The surface of the bacterial acyl-CoA thioester hydrolase YciA that this antibody Fv covered ran from a loop near the N-terminus, across several strands, to a helix. It mixed hydrophobic side chains with charged ones and with backbone groups available for hydrogen bonding.

The target sequence was: MNEFEQEDPIPQGDLALQITALPRETNGFGDIYGGWLVAQMDLAGTAMASRIAGGRVATVAIDRMAFLVPVAVGAQLSFYTQTVAVGRSSVRLLVEVWSDDPLTSEWRKVTEAVFVFVAIDASGRTRPLATRA

The starting design was: VH: QVQLQQSDAELVKPGASVKISCKASGYNFKGGFMHWVKQKPEQGLEWIGYILPGNDKTKYNEKFKGKATLTADKSSSTAYMQLNSLTSEDSAVYFCKMQNNIYWGQGTTLTVSS VL: DIVMTQSQKFMSTSLGNRVSVTCKASQNIWLSLAWFQQKPGQSPKTLIYSASIRHSGVPDRFTGSGSGTDFTLTINNVQSEDLAEYFCQQYASFTLTFGGGTKLEIK

The two are predicted to dock like this:
């Protein structure tokens, strides 16, 4: 196989957020909840999308999320956002999460998804990206 | 606050090597791409390459392969660029730059005097 | 490589005027465009990233616009401290490329 996608990739996009996975975010088995990780990804994407839109945005879709590797408690997580499409009112961001495991020092991607945000006005109605308050 | 502090200006002879440092603070060093950029007087900016300290992955502009070597010391949060076999064409200001778009070091002037 | 073109190498204006610096990419880069200001003897200073987002501490008179291949940095109410060279940079690829620069002068 000449092009093997299993090579160690690099993160795609710009570093948007770094946080530490805390014990309170674990499930009953001591693993970090996937839902908490999704919430952090949404926060990272929202921060970028809201700056692009110049105001409020809403998350309207999350495409094809995969949890590739469990996140250890105490792991330092890096979140990367890349603009992959821009519509009239929408921004599609690839959000990748990479982990620095505190016990193994392994550095690897733990999840990715495409988040879709739409710009909204003060009343919550969809607006074009070119509109600013 | 992200800060990038580069080493002092260097005056070196042709044929020598030099190692320029870039000390980073204000973020988790492993997760930030560190780029290096060359600017000759009265000329534009030229990308040299990057290193990702988390896995030491590097990529070089083909023009600088063999000229530049990028490394990172994670314990000191410091990136390094070594330039070899120096000539007058290597005289320039060199910048480190974190991320693809935002943070610049203050620059390190390299003068190669024959 | 993605080629970034700033077609005007020099621009002349008067204090208080509005000036626009243009930058064109050889292929679609969506919003992955930054603008820098560089004064003589200084390092570049980031003004705008993601085509339109002002970096912290950058005055409101600097605005960025555009997407895809055509981008503009607009400087309103030009001040004496704005006399500098302005560069665009794409980061859609990790092989970063820069525009040739536009020097802003007061006539």
């Amino acid at each position: 196989m000449n092009e093997f996608e299993q090579e160690d990739p690099i993160p795609q996009g710009d570093l948007a957020l770094q946080i530490t996975a805390l014990p309170r975010e674990t499930n009953g088995f001591g693993d970090i909840y996937g839902g908490w990780l999704v919430a952090q990804m949404d926060l990272a994407g929202t921060a970028m999308a809201s700056r692009i839109a110049g105001g409020r945005v809403a998350t309207v879709a999350i495409d094809r999320m995969a949890f590739l590797v469990p996140v250890a408690v105490g792991a330092q997580l890096s979140f990367y956002t890349q603009t992959v499409a821009v519509g009239r009112s929408s921004v599609r961001l690839l959000v990748e999460v990479w982990s620095d495991d505190p016990l193994t020092s392994e550095w690897r991607k733990v999840t990715e998804a495409v988040f879709v945000f739409v710009a909204i006005d003060a009343s919550g109605r969809t607006r074009p990206l070119a509109t600013r308050a | 606050q992200v800060q990038l502090q580069q080493s002092d200006a260097e005056l070196v002879k042709p044929g020598a090597s030099v190692k320029i440092s870039c000390k980073a603070s204000g973020y988790n060093f492993k997760g930030g791409f560190m780029h290096w950029v060359k600017q000759k007087p009265e000329q534009g900016l030229e990308w040299i390459g990057y290193i990702l300290p988390g896995n030491d992955k590097t990529k070089y502009n083909e023009k600088f392969k063999g000229k530049a070597t990028l490394t990172a010391d994670k314990s000191s949060s410091t990136a390094y660029m070594q330039l070899n076999s120096l000539t007058s064409e290597d005289s320039a200001v060199y910048f480190c730059k974190m991320q693809n778009n935002i943070y610049w070091g203050q620059g390190t002037t390299l003068t190669v005097s024959s | 490589d993605i080629v970034m073109t700033q077609s005007q190498k020099f621009m002349s204006t008067s204090l208080g005027n509005r000036v626009s610096v243009t930058c064109k990419a050889s292929q679609n880069i969506w919003l992955s465009l930054a603008w820098f200001q560089q004064k003589p003897g200084q390092s570049p200073k980031t003004l705008i990233y993601s085509a339109s987002i002002r970096h912290s501490g950058v005055p409101d008179r600097f605005t960025g616009s555009g997407s895809g291949t055509d981008f503009t940095l607009t400087i309103n109410n030009v001040q004496s401290e704005d006399l500098a060279e302005y560069f665009c940079q794409q980061y859609a690829s990790f092989t970063l490329t820069f525009g040739g620069g536009t020097k802003l002068e007061i006539k």

All structures and outcomes were computed rather than measured, with each change judged by its predicted interface. Numbering runs sequentially along each chain, without an antibody scheme. Binder residues are marked heavy or light, and all others belong to the target. Each candidate was built on the current lead, initially the starting design.

The first candidate was heavy G32→L + light I53→D. The glycine had only grazed target L15, while the isoleucine had rested against target R51. In a word, the prediction was worse, and by a wide margin. The candidate could not be placed reliably on the target, so there were no new contacts to read. An aspartate beside an arginine looks attractive, but lost packing or crowding by the leucine may have outweighed any attraction.

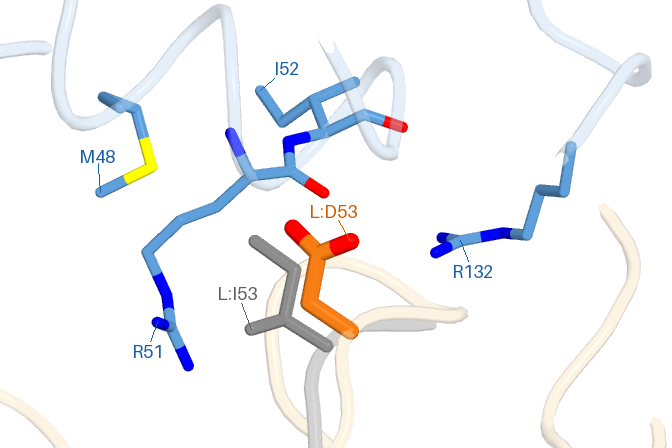
Light I53→D is laid onto the earlier design's pose near target M48, R51, I52 and R132, with the old side chain gray, the new one orange and target residues blue. The close-ups each come from a single predicted structure, whose polar contacts are dashed; the discussion ignores those that don't recur across predictions.

Next came heavy G54→P + heavy K57→R, where the glycine had brushed target W107 and the lysine had lain against I10. Compared with the current lead, this binder showed a large loss of predicted affinity, and its placement was uncertain. Arginine preserves the charge, whereas proline restricts the backbone and may have distorted CDR-H2, though neither change was tested alone.

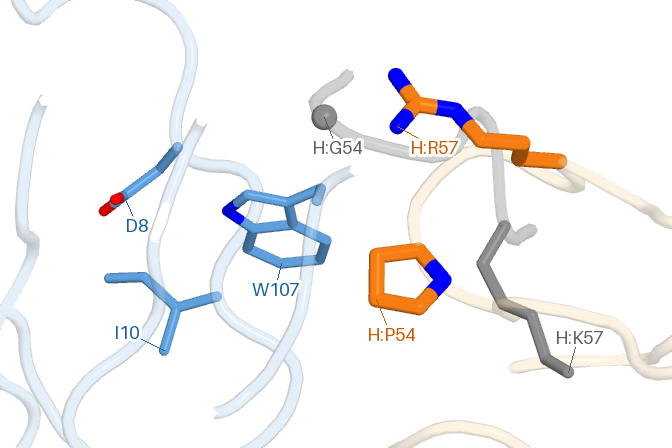
Heavy G54→P + heavy K57→R are shown with target D8, I10 and W107.

Heavy F33→P + light I53→R replaced a ring that had covered target I10 and P11, along with the isoleucine beside R51. Here the pair sharply lowered predicted binding, and no dependable arrangement emerged. Losing the aromatic surface and bringing a positive charge near target R51 were both plausible costs.

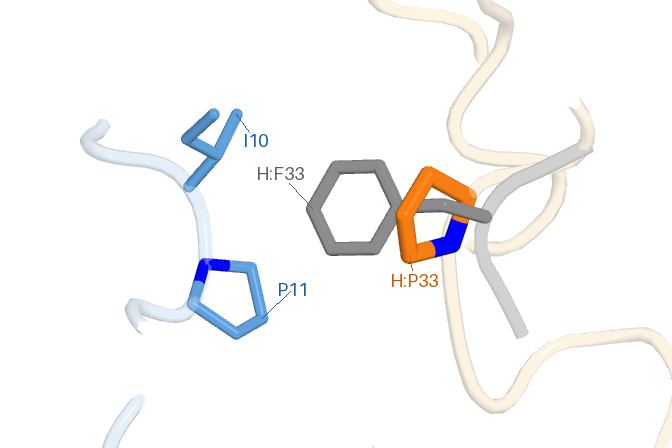
Heavy F33→P is overlaid on the earlier pose beside target I10 and P11.

In heavy Y27→M + heavy F33→E, the tyrosine had made only glancing contact with target Q18, and the phenylalanine was again the one on I10 and P11. Versus the current lead, the candidate was predicted to bind far worse. Its position was unresolved, but glutamate is costly to strip of water and would probably have suited those nonpolar neighbours poorly.

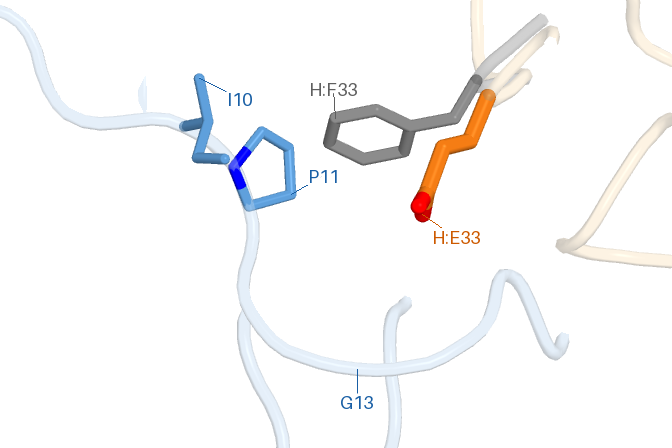
Heavy F33→E is placed on the earlier pose near target I10, P11 and G13.

Heavy Q99→W + heavy N101→S altered CDR-H3. The glutamine had pressed against target L15 and hydrogen-bonded to its backbone, while the asparagine had no consistent partner. The predicted verdict, put briefly, was much worse. No trustworthy complex was available to inspect, but the bulky tryptophan may have been unable to fit or to reproduce the glutamine's bond.

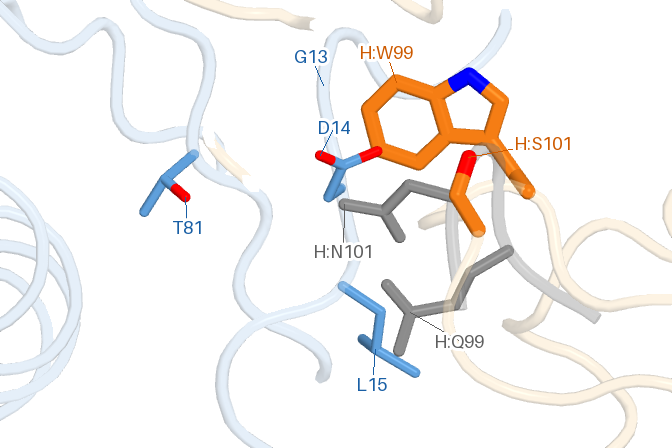
Heavy Q99→W + heavy N101→S are superimposed on the earlier pose with target G13, D14, L15 and T81.

Heavy G31→M changed a single residue, whose backbone had hydrogen-bonded to target Y80. Relative to the current lead, the binder suffered a large drop in modelled affinity and found no convincing placement. Methionine still has the backbone groups for that bond, so the likelier explanation was that this spot needed glycine's small size or conformational freedom.

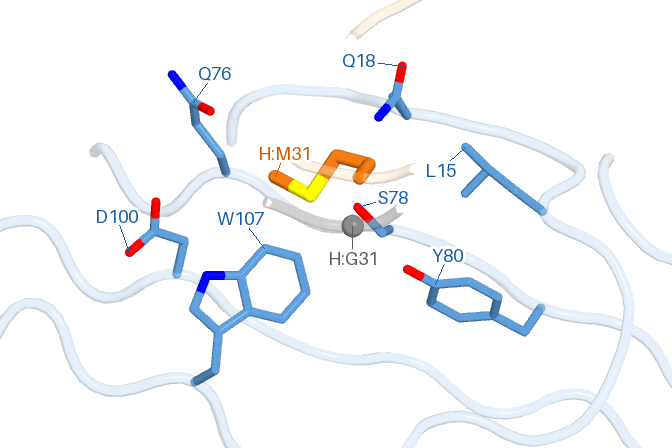
Heavy G31→M appears among target residues including L15, Q18, S78 and Y80.

Heavy F33→P + heavy N101→S combined removal of the ring on target I10 and P11 with replacement of the asparagine that lacked a steady contact. Here computed binding fell steeply, leaving the geometry uncertain. Every candidate that had replaced heavy F33 had fared badly, which suggested that the ring mattered, although each had carried a second change.

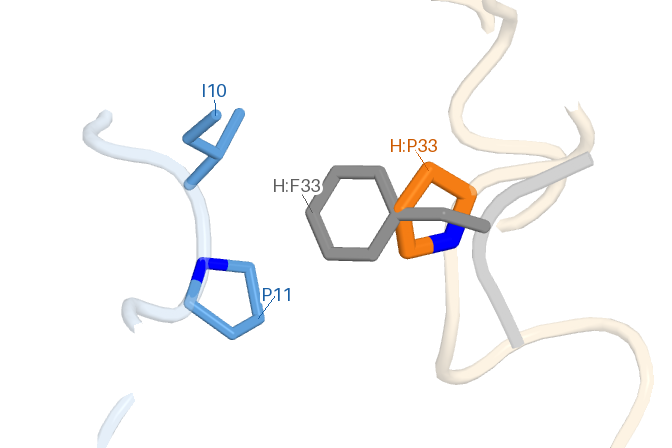
Heavy F33→P is drawn on the earlier pose next to target I10 and P11.

Heavy K57→M + light I53→D changed the residues lying against target I10 and R51, respectively. Against the current lead, this candidate was expected to bind far worse, and it yielded no reliable contacts. Methionine could in principle mimic lysine's nonpolar stem, so suspicion fell on the aspartate, though a role for the lysine's charge could not be excluded.

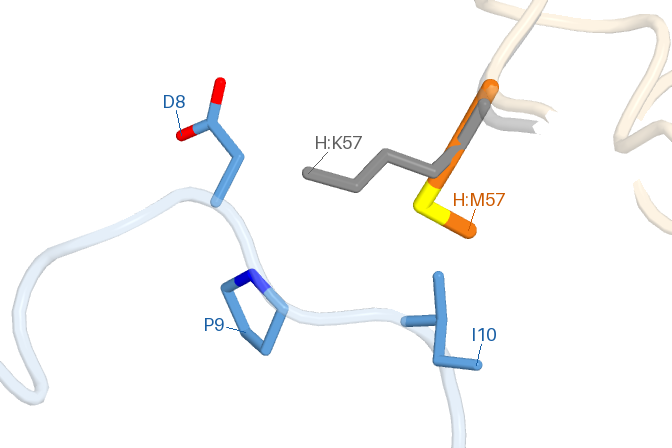
Heavy K57→M is set onto the earlier pose beside target D8, P9 and I10.

With heavy K30→Q + heavy G54→F, the outgoing lysine had formed a salt bridge with target D100 and leaned on both D100 and W107. The glycine had only just reached W107. In short, the prediction was far worse, with no well-defined complex. Neutral glutamine cannot keep a salt bridge, and phenylalanine may have crowded the loop, so either could have been responsible.

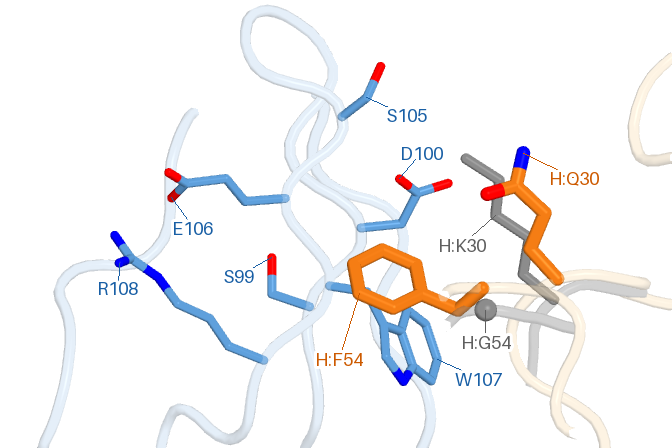
Heavy K30→Q + heavy G54→F are mapped onto the earlier pose near target D100, S105 and W107.

Heavy G32→W + light Y49→W replaced the glycine at the edge of target L15 and a framework tyrosine with no persistent target contact. Compared with the current lead, the binder lost a great deal of predicted affinity, and its orientation was unclear. Both large replacements for heavy G32 had now accompanied large losses, hinting at limited room without isolating the cause.

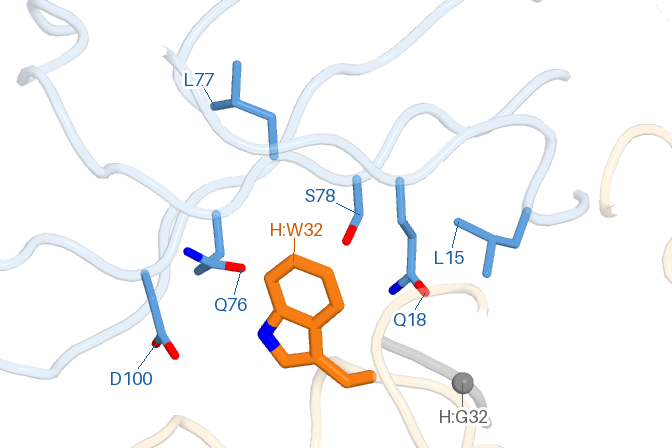
Heavy G32→W is shown with target residues including L15, Q18, Q76 and S78.

Heavy K30→R + heavy L52→F changed the lysine at target D100 and W107, and a leucine that had rested on P11. Here the changes raised predicted binding, and both were carried forward in the current lead. The arginine kept the salt bridge and the W107 contact, while the phenylalanine spanned target I10, P11 and W107. Elsewhere, heavy Y50 met target I10, and light W30 settled against target V84 and hydrogen-bonded to its backbone. The broader ring plausibly filled the hydrophobic patch better, but the credit belonged to the pair.

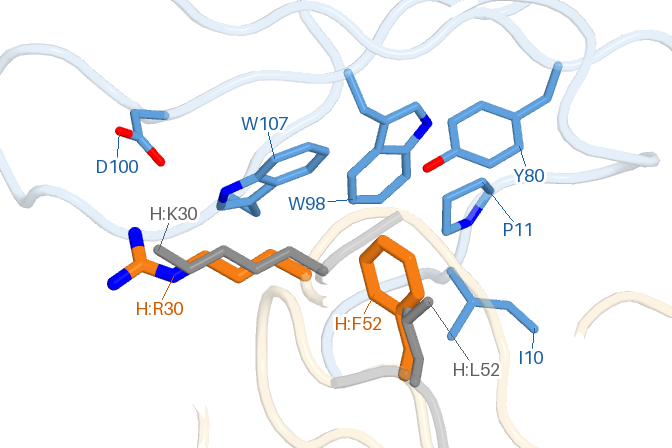
Heavy K30→R + heavy L52→F appear with target residues including I10, P11, D100 and W107.

Heavy N101→R replaced an asparagine that, in the current lead, now hydrogen-bonded to target D14. Versus that lead, the candidate was predicted to bind worse and was set aside. The arginine merely brushed target L15 and formed no salt bridge with D14. Apparently the short amide had suited the geometry better than a long side chain of complementary charge.

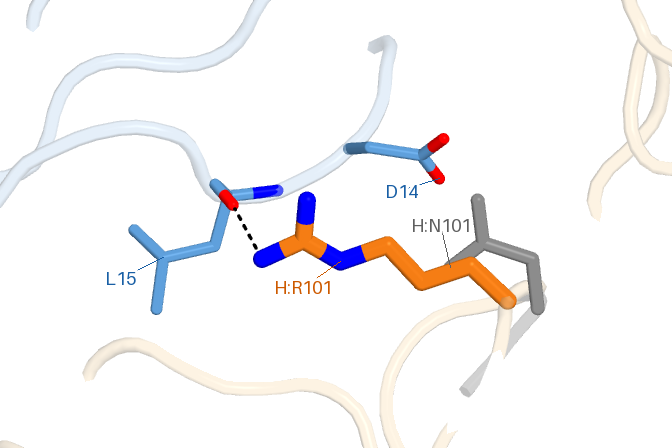
Heavy N101→R is shown beside target D14 and L15.

Light F94→H exchanged a ring that had been lying against target I10 and Q12. In a word, the prediction was better, and the change joined the current lead. Histidine hydrogen-bonded to the backbone of target P11. Heavy R30 also gained contact with target S105, and heavy Q99 made a bond to the backbone of target L15. A ring with polar nitrogens probably suited the exposed backbone of this loop better than a purely nonpolar one.

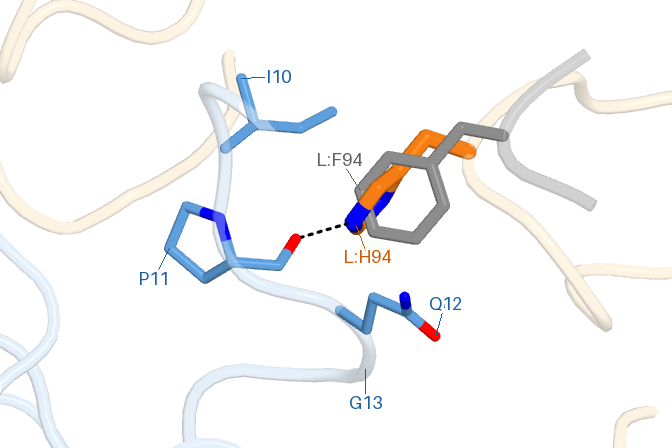
Light F94→H is shown along target I10, P11, Q12 and G13.

Heavy G54→I + light S50→V enlarged residues that had scarcely reached target W107 and M48, respectively. In comparison with the current lead, the binder showed a loss of computed affinity, so neither was kept. The isoleucine packed against target D100 and W107, and the valine against M48 and I52. However, heavy R30 lost its packing against target D100 and S105, as well as its bond to the S105 backbone. The isoleucine may have competed with the arginine for space, trading useful contacts for poorer ones.

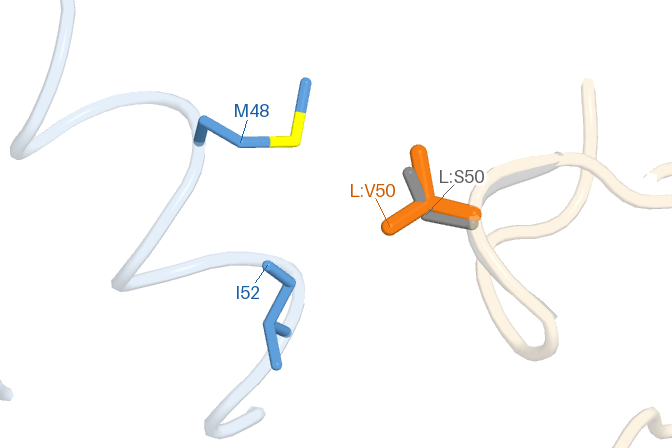
Light S50→V appears next to target M48 and I52.

In heavy N28→Y + light S52→R, the asparagine had hydrogen-bonded to target Q76 and D100, and through its own backbone to Q18. The serine had only skimmed target R132. Here predicted binding rose, and both changes entered the current lead. The tyrosine retained the Q18 and D100 bonds while lying against Q76 and D100. The arginine packed against target I52 and bonded to the backbone of L129. Both larger residues combined packing with hydrogen bonding, a likely benefit, although their contributions could not be separated.

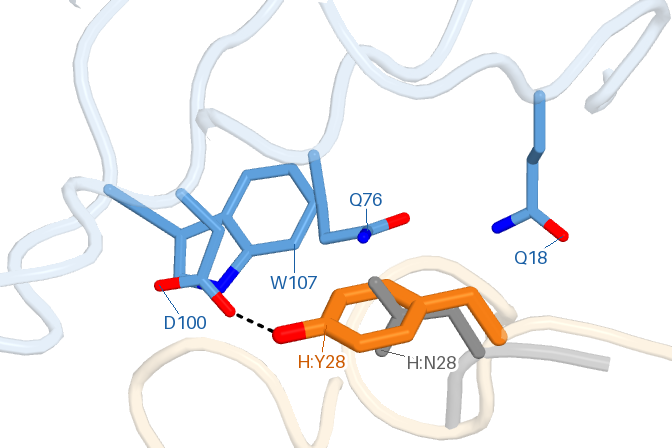
Heavy N28→Y is shown with target Q18, Q76, D100 and W107.

Heavy Y28→R then replaced that tyrosine, with its contacts to target Q18, Q76 and D100. Versus the current lead, the candidate was predicted to bind about equally well, and the tyrosine stayed. Arginine kept the backbone bond to target Q18, packed against Q18 and Q76, and hydrogen-bonded to Q76 and the backbones of I19 and L77. Heavy K57 also reached target P9. These gains may simply have balanced the lost D100 contacts.

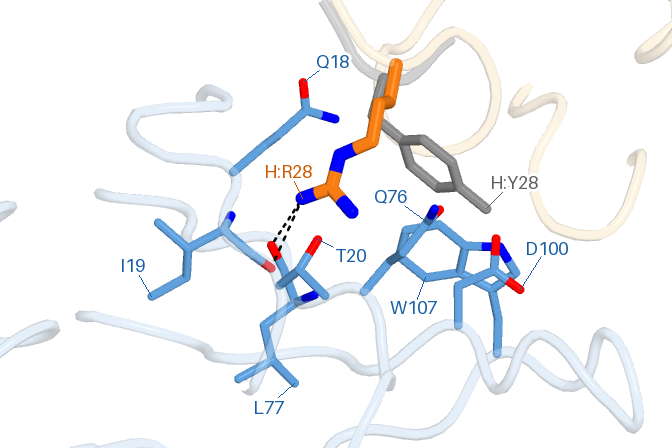
Heavy Y28→R appears among target residues including Q18, I19, Q76, L77 and D100.

The best design overall carried heavy N28→Y + heavy K30→R + heavy L52→F + light S52→R + light F94→H. It was predicted to bind far better than the start, with a confidently modelled interface.

Its sequence was: VH: QVQLQQSDAELVKPGASVKISCKASGYYFRGGFMHWVKQKPEQGLEWIGYIFPGNDKTKYNEKFKGKATLTADKSSSTAYMQLNSLTSEDSAVYFCKMQNNIYWGQGTTLTVSS VL: DIVMTQSQKFMSTSLGNRVSVTCKASQNIWLSLAWFQQKPGQSPKTLIYSARIRHSGVPDRFTGSGSGTDFTLTINNVQSEDLAEYFCQQYASHTLTFGGGTKLEIK

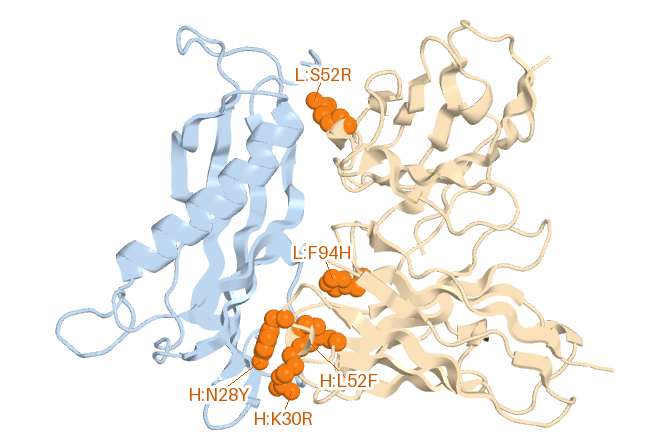
The whole final complex is shown with the target pale blue, the binder pale orange and the side chains that differ from the start as orange spheres.

Taken together, the predictions favored aromatic cover for target I10 and P11. Heavy F33 and F52 supplied it, with heavy Y50 and K57 also against I10. The backbone of the same loop suited polar partners: in the final design, light H94 bonded to target P11 and G13, and heavy N55 to target P9. Around target D100 and W107, the favored arrangement had a long, positive side chain at heavy 30. Heavy 28 accepted tyrosine or arginine, both preserving the backbone bond to target Q18. Near target D14 and L15, the amides of heavy N101 and Q99 were best left in place.

On the light chain, the favored design set light W30 against target V84 to V86, and light L31, R52 and I53 around target I52, with light R52 also reaching the backbone of target L129. The clearest things to avoid, because they were tested alone, were methionine at heavy 31 and arginine at heavy 101. Paired changes argued more tentatively against replacing the glycines at heavy 32 and 54, removing the ring at heavy 33, or putting either charge at light 53. Larger side chains were favored where they extended existing packing while sparing the contacts of their neighbours.